# A nanobody against a Microcystis carrier domain-containing protein

Target, the carrier domain-containing protein from Microcystis: MTPQDPYRIKLNDLIREGISDPAIVLTADLHLEEDLGIDSLDKWELLARIEKEFNISLGWESLQKVDTVRSLYDIVSDALNNL

Starting nanobody, numbered sequentially along the chain: EVQLLESGGGLVQAGDSLRLSCAASGRTGGVRVYGWFRQAPGKEREFVAAIFLSYGATYYADSVKGRFTISRDNAKNTVYLQMNSLKPEDTAIYYCAALVSGVRTNIAGPEYYNYWGQGTQVTVSS

The predicted pose of the binder on its target:
């Protein structure tokens, strides 16, 4: 999959719904909590929305792996590749 | 400061439906998740379903997925659990719970929920 695949566009939309500053440029190195204000419960809800949007199962263990925007891209890409 | 009151439990036959209600009152503005848990005799309290208040995302235990639906009426500050295709294994006391905040939270873990109702009994006969 290329970095510009449609799943990444929709995933960014879901991430942006959870951030308060619309001027933030979303880049892969940003930390969800420290940089975007997406705390532990927000991450749980974000994973639920992603699972529903892409019809995939990420498992609740995935929350421990979610730290940066890149980590979220990787988790979702891995799950989509296993469909 | 959050009070939760469950209702709607009862005795039903296998295959029947029930709808549980959880009326929330008090300082509910800080609640982020409402959950339903259940406890059968001699067993530990187990997760059933949860609903996030911000975007309405829901989660279900595998044992109830497809049969149970959690929902919320914002106007009445009430959470519902619609239980369809009930089985004898669903027999338990059902508890409503509210989660305000927490670092490293697991929404399926009862230890993370701050407020609990008194429970309502659901009994499913075969």

All structures and binding outcomes here were computed, and none was measured in an experiment.

## CDR2 and CDR3 along target residues Ser40 to Glu45

The nanobody changes Ser54Gly/Gly56Gln/Ile107Ser were predicted to impair binding. Ser54 had hydrogen-bonded to target Glu45, Gly56 had grazed the same residue, and Ile107 had rested against target Trp44. The candidate could not be placed reliably on the target. Losing a hydroxyl and a hydrophobic side chain may have contributed, but the effects could not be separated.

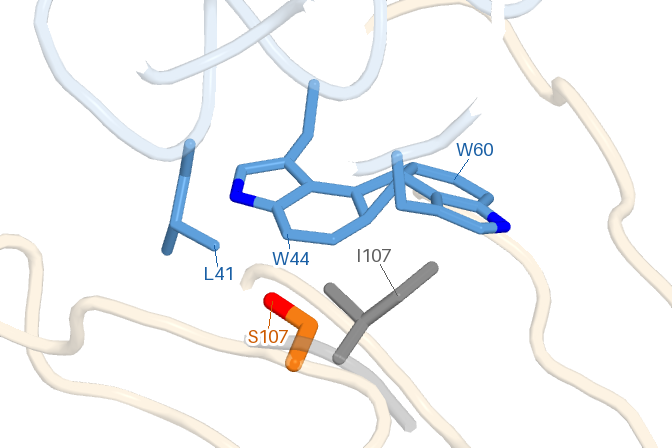
Ile107Ser laid onto the earlier pose, with the old side chain gray, the new one orange, and target Leu41, Trp44 and Trp60 blue. These views use one predicted model apiece and draw its polar contacts as dashes; the discussion ignores those that don't recur across predictions.

With Ala57Ser/Arg104Leu/Asn106Pro, computed binding went down. Ala57 had lain against target Glu45, Arg104 had brushed target Ser40, and Asn106 had contacted target Trp44. Proline restricts the backbone and might have distorted CDR3, though the modelled pose was too uncertain to tell.

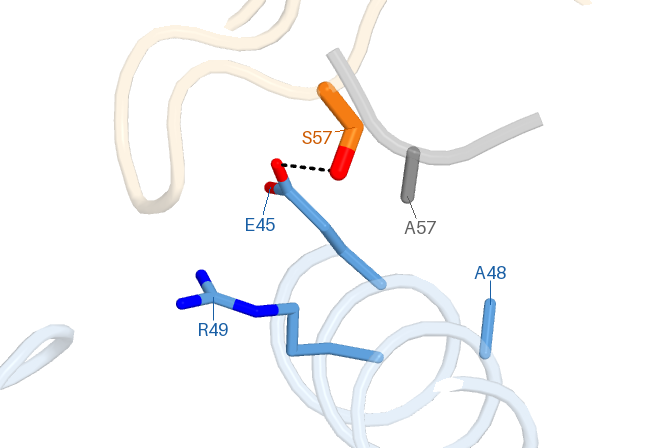
Ala57Ser with target Glu45, Ala48 and Arg49.

Gly56Val alone made the nanobody less likely to bind, by the model, and left it without a dependable pose. Since the glycine had only skimmed target Glu45, its value probably lay in its small size or in a CDR2 backbone shape that valine adopts poorly.

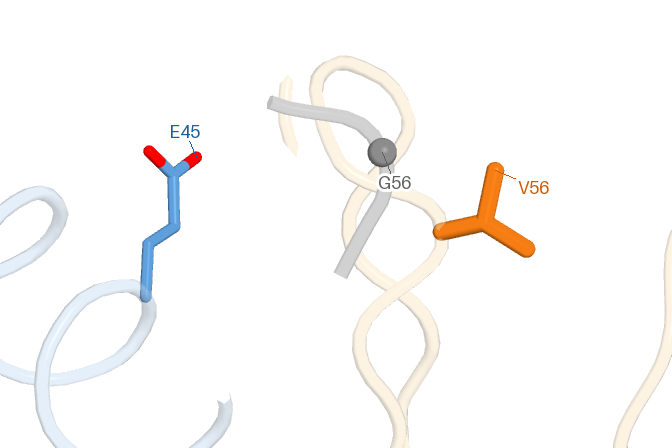
Gly56Val with target Glu45.

Gly56Tyr/Gly102Thr/Thr105Tyr was predicted to impair binding. The glycines had lightly touched target Glu45 and Ser40, respectively. Thr105 had leaned on target Leu41 and made backbone hydrogen bonds with target Ser40 and Trp44. No trustworthy pose emerged; each change added bulk close to the target, so crowding was a plausible cause.

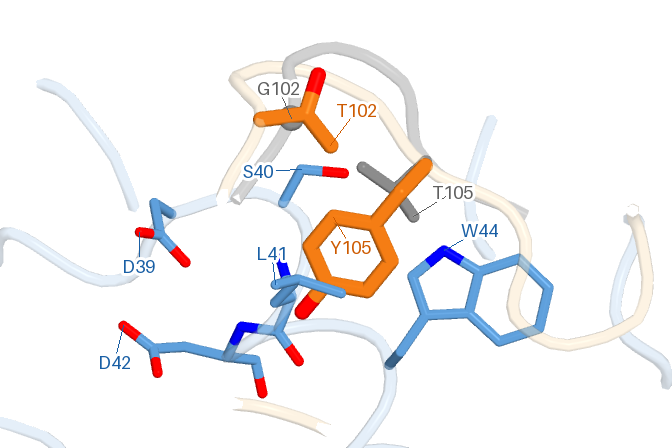
Thr105Tyr and Gly102Thr laid onto the earlier pose, with target Ser40, Leu41 and Trp44.

Arg104Asn raised computed binding greatly and became the best design so far. Both the old and the new residue only brushed target Ser40, so local contacts did not explain the gain. Elsewhere, nanobody framework residue Phe47 came against target Trp60. Replacing a long, charged side chain with a short, neutral one may have let the nanobody settle differently.

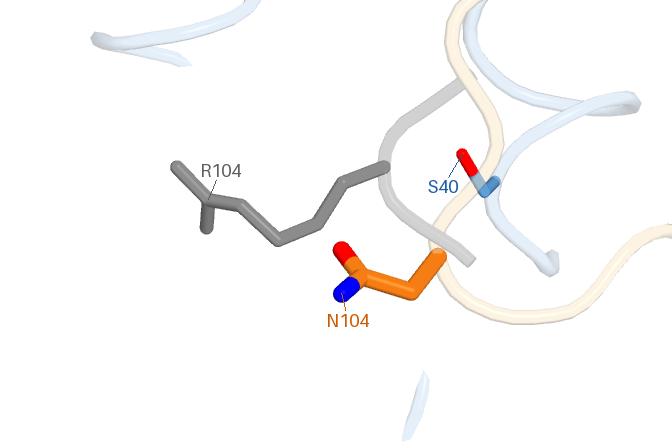
Arg104Asn with target Ser40.

## Target Asp39, Asp42 and the neighbouring hydrophobic surface

Arg32Tyr/Tyr55Glu/Asn106Asp made the nanobody far less likely to bind, by the model. Arg32 in CDR1 had formed salt bridges with target Asp39 and Asp42 while touching target Leu41. Tyr55 had lain across target Glu45 and Arg49, and Asn106 against target Trp44. The new pose was unresolved, but removing a positive charge and adding negative ones probably suited this acidic surface badly.

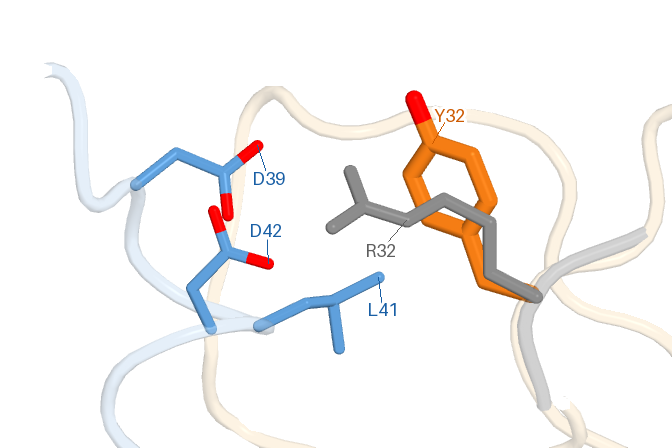
Arg32Tyr laid onto the earlier pose, with target Asp39, Leu41 and Asp42.

Thr105Val left computed binding about the same and was not kept. Valine, similar in shape to threonine, preserved the contact with target Leu41 and the backbone hydrogen bonds with target Ser40 and Trp44, suggesting that the hydroxyl was dispensable. Nanobody Ala108 lost a contact with target Trp60.

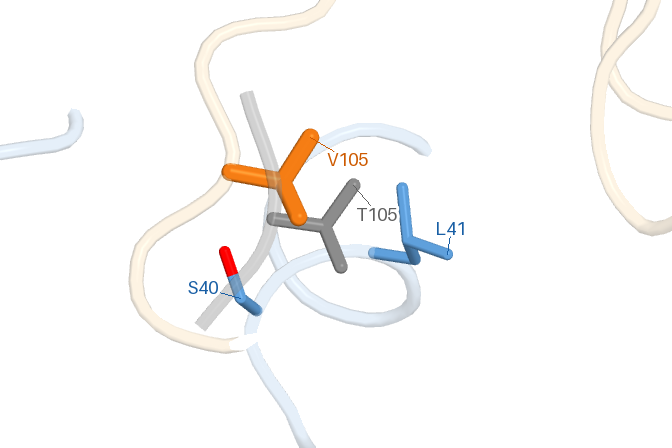
Thr105Val with target Ser40 and Leu41.

Phe52Leu/Thr105Val/Ala108Tyr was predicted to improve binding and became the best design so far. Leu52 gave up the phenylalanine's contact with target Leu41 but stayed against target Trp44 and Glu45. Val105 behaved like threonine, while position 108 moved from target Trp60 to Trp44, an aromatic partner for the new ring. Nanobody Ser54 traded its side-chain hydrogen bond to target Glu45 for a backbone one, Ala57 gained a backbone bond there, and Phe47 and Tyr59 left target Trp60. Because Thr105Val alone had made little difference, the gain probably involved one or both of the other changes.

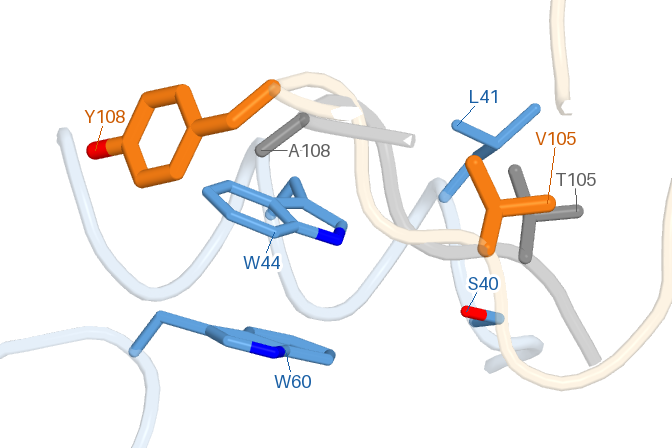
Thr105Val and Ala108Tyr with target Ser40, Leu41, Trp44 and Trp60.

Gly109Asn had no appreciable effect on predicted binding and was set aside. Neither residue at this CDR3 position held a lasting contact with the target.

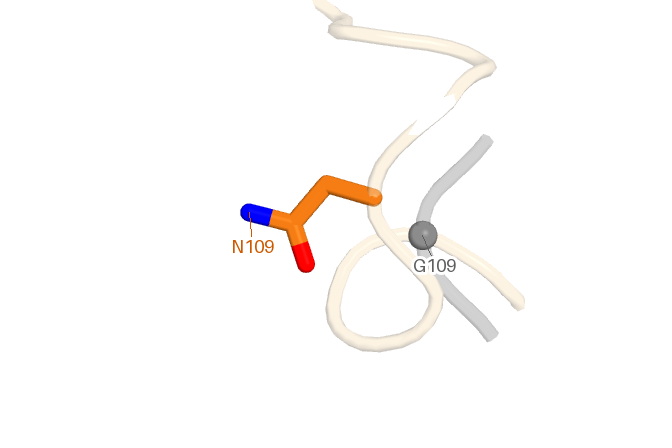
Gly109Asn, with no target residue near enough to draw.

Leu99Glu sent computed binding sharply down. Leu99 had nestled against target Leu41, whereas the glutamate made no persistent contact. Nanobody Tyr108 gained a contact with target Trp60, which did not compensate. The likely cost was exchanging a hydrophobic pairing for a negative charge near an acidic stretch of the target.

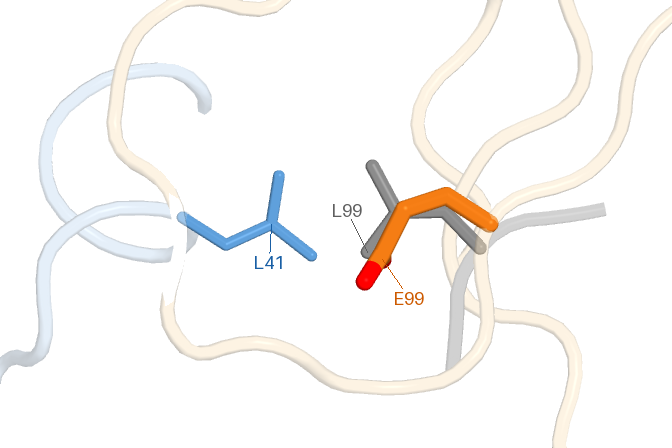
Leu99Glu with target Leu41.

## Target Glu45 and Arg49, and the loop edges

Leu52Arg/Tyr55Glu/Tyr59Phe/Ile107Tyr was predicted to impair binding severely. Leu52 and Ile107 had both contacted target Trp44, Tyr55 had spanned target Glu17, Glu45 and Arg49, and Tyr59 had hydrogen-bonded to the backbone of target Trp44 and Ala48. Phenylalanine lacks the hydroxyl for those bonds, and charges replaced largely nonpolar groups at 52 and 55. Without a credible pose, no single cause could be identified.

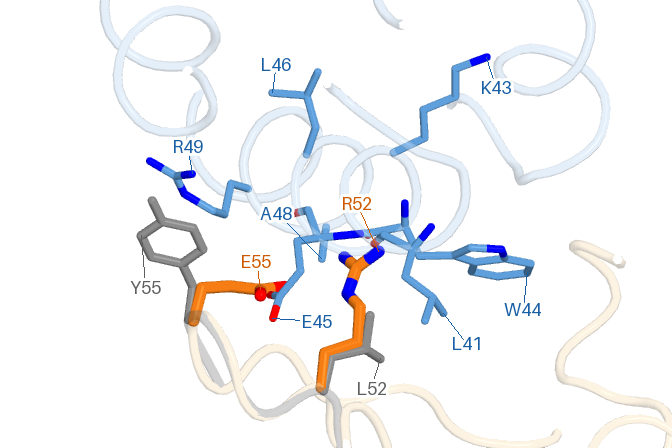
Tyr55Glu and Leu52Arg laid onto the earlier pose, with target Trp44, Glu45 and Arg49.

Gly30Ser/Tyr55Phe/Ala57Ser/Gly109Asn made the nanobody more likely to bind, by the model, and became the best design so far. Phe55 lost the hydrogen bond to the backbone of target Glu17, but its ring still lay across target Glu17, Glu45 and Arg49. Ser57 offered target Glu45 a side-chain hydrogen bond in place of alanine's backbone bond and nonpolar contact. Positions 30 and 109 stayed off the target. A hydroxyl suits a carboxylate, so Ser57 may have helped, although it was never tested alone.

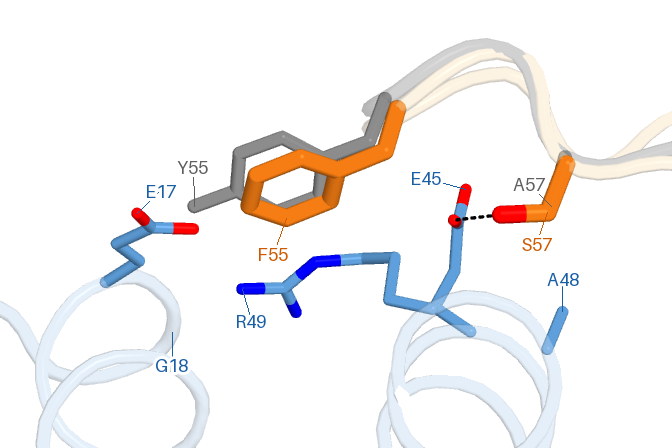
Tyr55Phe and Ala57Ser with target Glu17, Glu45 and Arg49.

After Gly29Phe, computed binding was essentially unchanged, and the change was dropped. Like the glycine, the ring at this CDR1 position found no stable partner on the target.

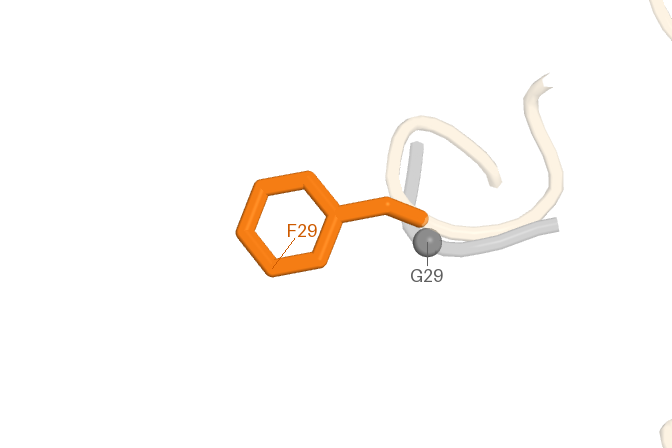
Gly29Phe, with no target residue close enough to show.

Gly29Asp/Ser54Thr/Val105Gly/Asn114Asp lowered computed binding steeply. Val105 had contacted target Ser40 and Leu41, with backbone hydrogen bonds to target Ser40 and Trp44; glycine merely grazed Leu41 and Trp44. Thr54 shifted from target Glu45 to Gly18 and Asp42. Nanobody Phe55 left target Arg49 for Asp42 and Leu46, and Tyr59 lost its bond to the target Trp44 backbone. Neither new aspartate engaged the target. The pattern suggested a displaced interface with CDR3 less firmly anchored.

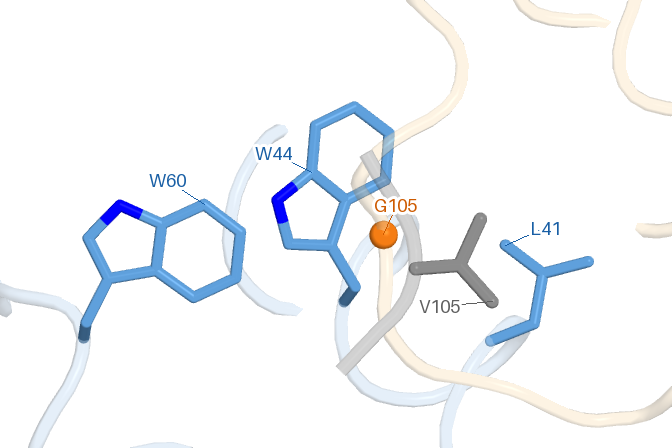
Val105Gly with target Leu41, Trp44 and Trp60, the old nanobody laid onto the new pose.

Phe55Asp left the nanobody much less likely to bind, by the model. The aspartate formed a salt bridge with target Arg49, but lost the ring's contact with target Glu17 and put a negative charge beside target Glu45. Nanobody Ser57 lost its hydrogen bond to that glutamate, though Ser54 gained one. Repulsion and the missing ring apparently outweighed the salt bridge.

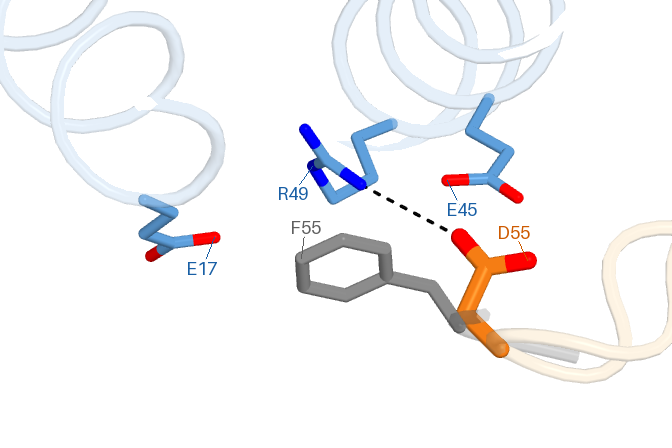
Phe55Asp with target Glu17, Glu45 and Arg49.

## Around target Leu41, Trp44 and Glu45

Tyr59Leu/Leu99Tyr/Val105Leu/Tyr108Phe was predicted to impair binding heavily. Leucine at 59 could not supply tyrosine's hydrogen bonds to the backbone of target Trp44 and Ala48. Positions 99 and 105, both previously against target Leu41, grew larger, and the ring that had touched target Trp44 and Trp60 lost its hydroxyl. Lost bonds or crowding could have been responsible, but the pose was too doubtful to decide.

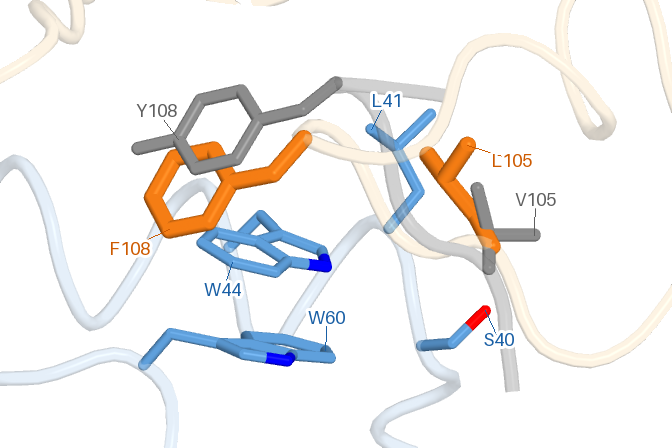
Val105Leu and Tyr108Phe with target Ser40, Leu41, Trp44 and Trp60.

Computed binding fell with Ser54Thr/Tyr112Ser/Asn114Asp. Ser54 had sat against target Glu45 with a backbone hydrogen bond, while threonine hardly reached it. Positions 112 and 114 stayed clear of the target. Nanobody Leu99 lost target Leu41 and Val105 loosened from target Ser40. Leu52 gained target Leu41 and Gly102 made backbone bonds with target Ser40 and Leu41, but these did not make up the difference.

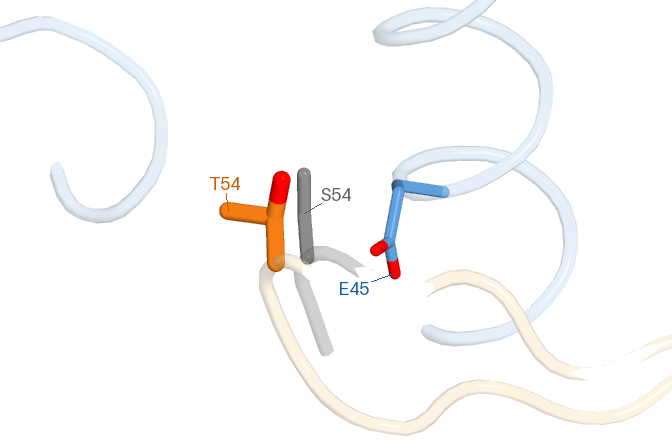
Ser54Thr with target Glu45.

Val31Ile/Ser54Thr/Tyr112Ser brought a large drop in predicted binding. Thr54 again left target Glu45, touching target Gly18 and hydrogen-bonding to target Asp42, while positions 31 and 112 had no regular contact before or after. Nanobody Val105 loosened from target Ser40, and Asn106 from target Trp60. Every Thr54 candidate weakened the Glu45 contact, hinting that the extra methyl fitted poorly, though other changes always accompanied it.

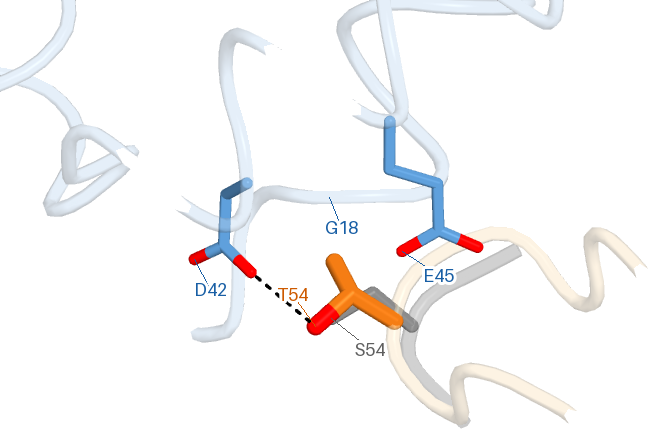
Ser54Thr with target Gly18, Asp42 and Glu45, the old nanobody laid onto the new pose.

Arg32Asn/Tyr59Phe/Tyr108Phe made binding far less likely, by the model, with no convincing pose. Asparagine could not replace the salt bridges from Arg32 to target Asp39 and Asp42, nor could Phe59 hydrogen-bond to the backbone of target Trp44 and Ala48. Position 108, previously against target Trp44 and Trp60, remained aromatic. The lost polar contacts were the likelier explanation, though none was isolated.

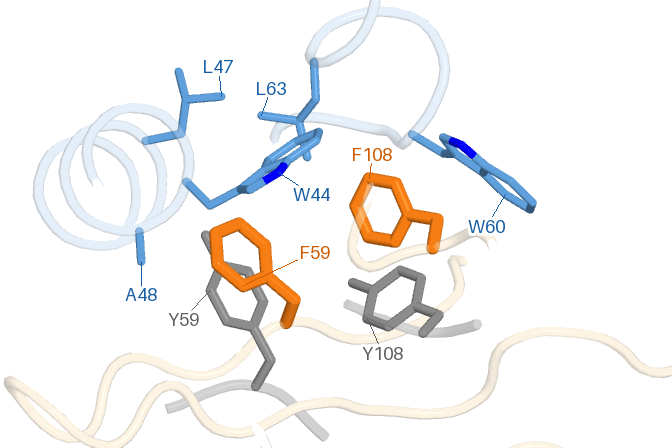
Tyr59Phe and Tyr108Phe with target Trp44, Ala48 and Trp60.

## The nanobody and its target

The best design overall carried Gly30Ser/Phe52Leu/Tyr55Phe/Ala57Ser/Arg104Asn/Thr105Val/Ala108Tyr/Gly109Asn. Its computed binding was far above that of the start, and its interface was predicted with moderate confidence.

Final nanobody: EVQLLESGGGLVQAGDSLRLSCAASGRTGSVRVYGWFRQAPGKEREFVAAILLSFGSTYYADSVKGRFTISRDNAKNTVYLQMNSLKPEDTAIYYCAALVSGVNVNIYNPEYYNYWGQGTQVTVSS

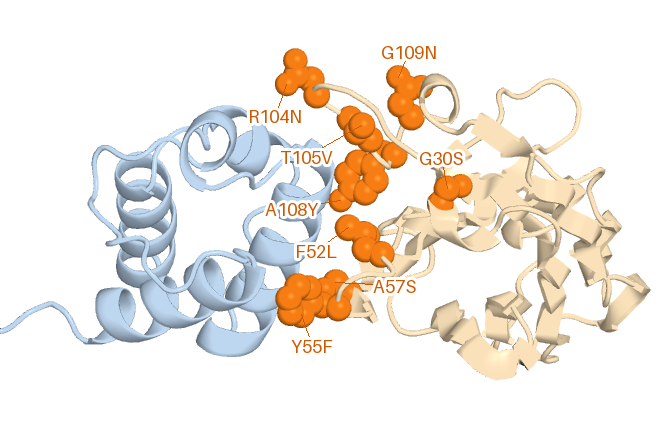
The whole final complex, with the target pale blue, the nanobody pale orange, and side chains that differ from the start as orange spheres.

The predictions favored hydrophobic cover for target Leu41, Trp44 and Trp60. Nanobody Val33, Leu99 and Val105 met Leu41, while Leu52, Ile107 and Tyr108 met Trp44, with Tyr108 and Asn106 reaching Trp60. Position 105 accepted either threonine or valine, both of which kept its backbone hydrogen bonds. Next to it, asparagine at 104 was strongly preferred to arginine.

Around this patch, the favored design paired Arg32 with target Asp39 and Asp42, and the hydroxyl of Tyr59 with the target backbone at Trp44 and Ala48, although both residues were only ever replaced alongside others. Near target Glu45, the predictions favored an uncharged CDR2, with an aromatic ring at 55, glycine at 56 and, less certainly, serines at 54 and 57.

The clearest things to avoid were an acidic side chain at nanobody position 55 or 99 and added bulk at 56. Single changes at 29 and 109, away from the target, made little predicted difference.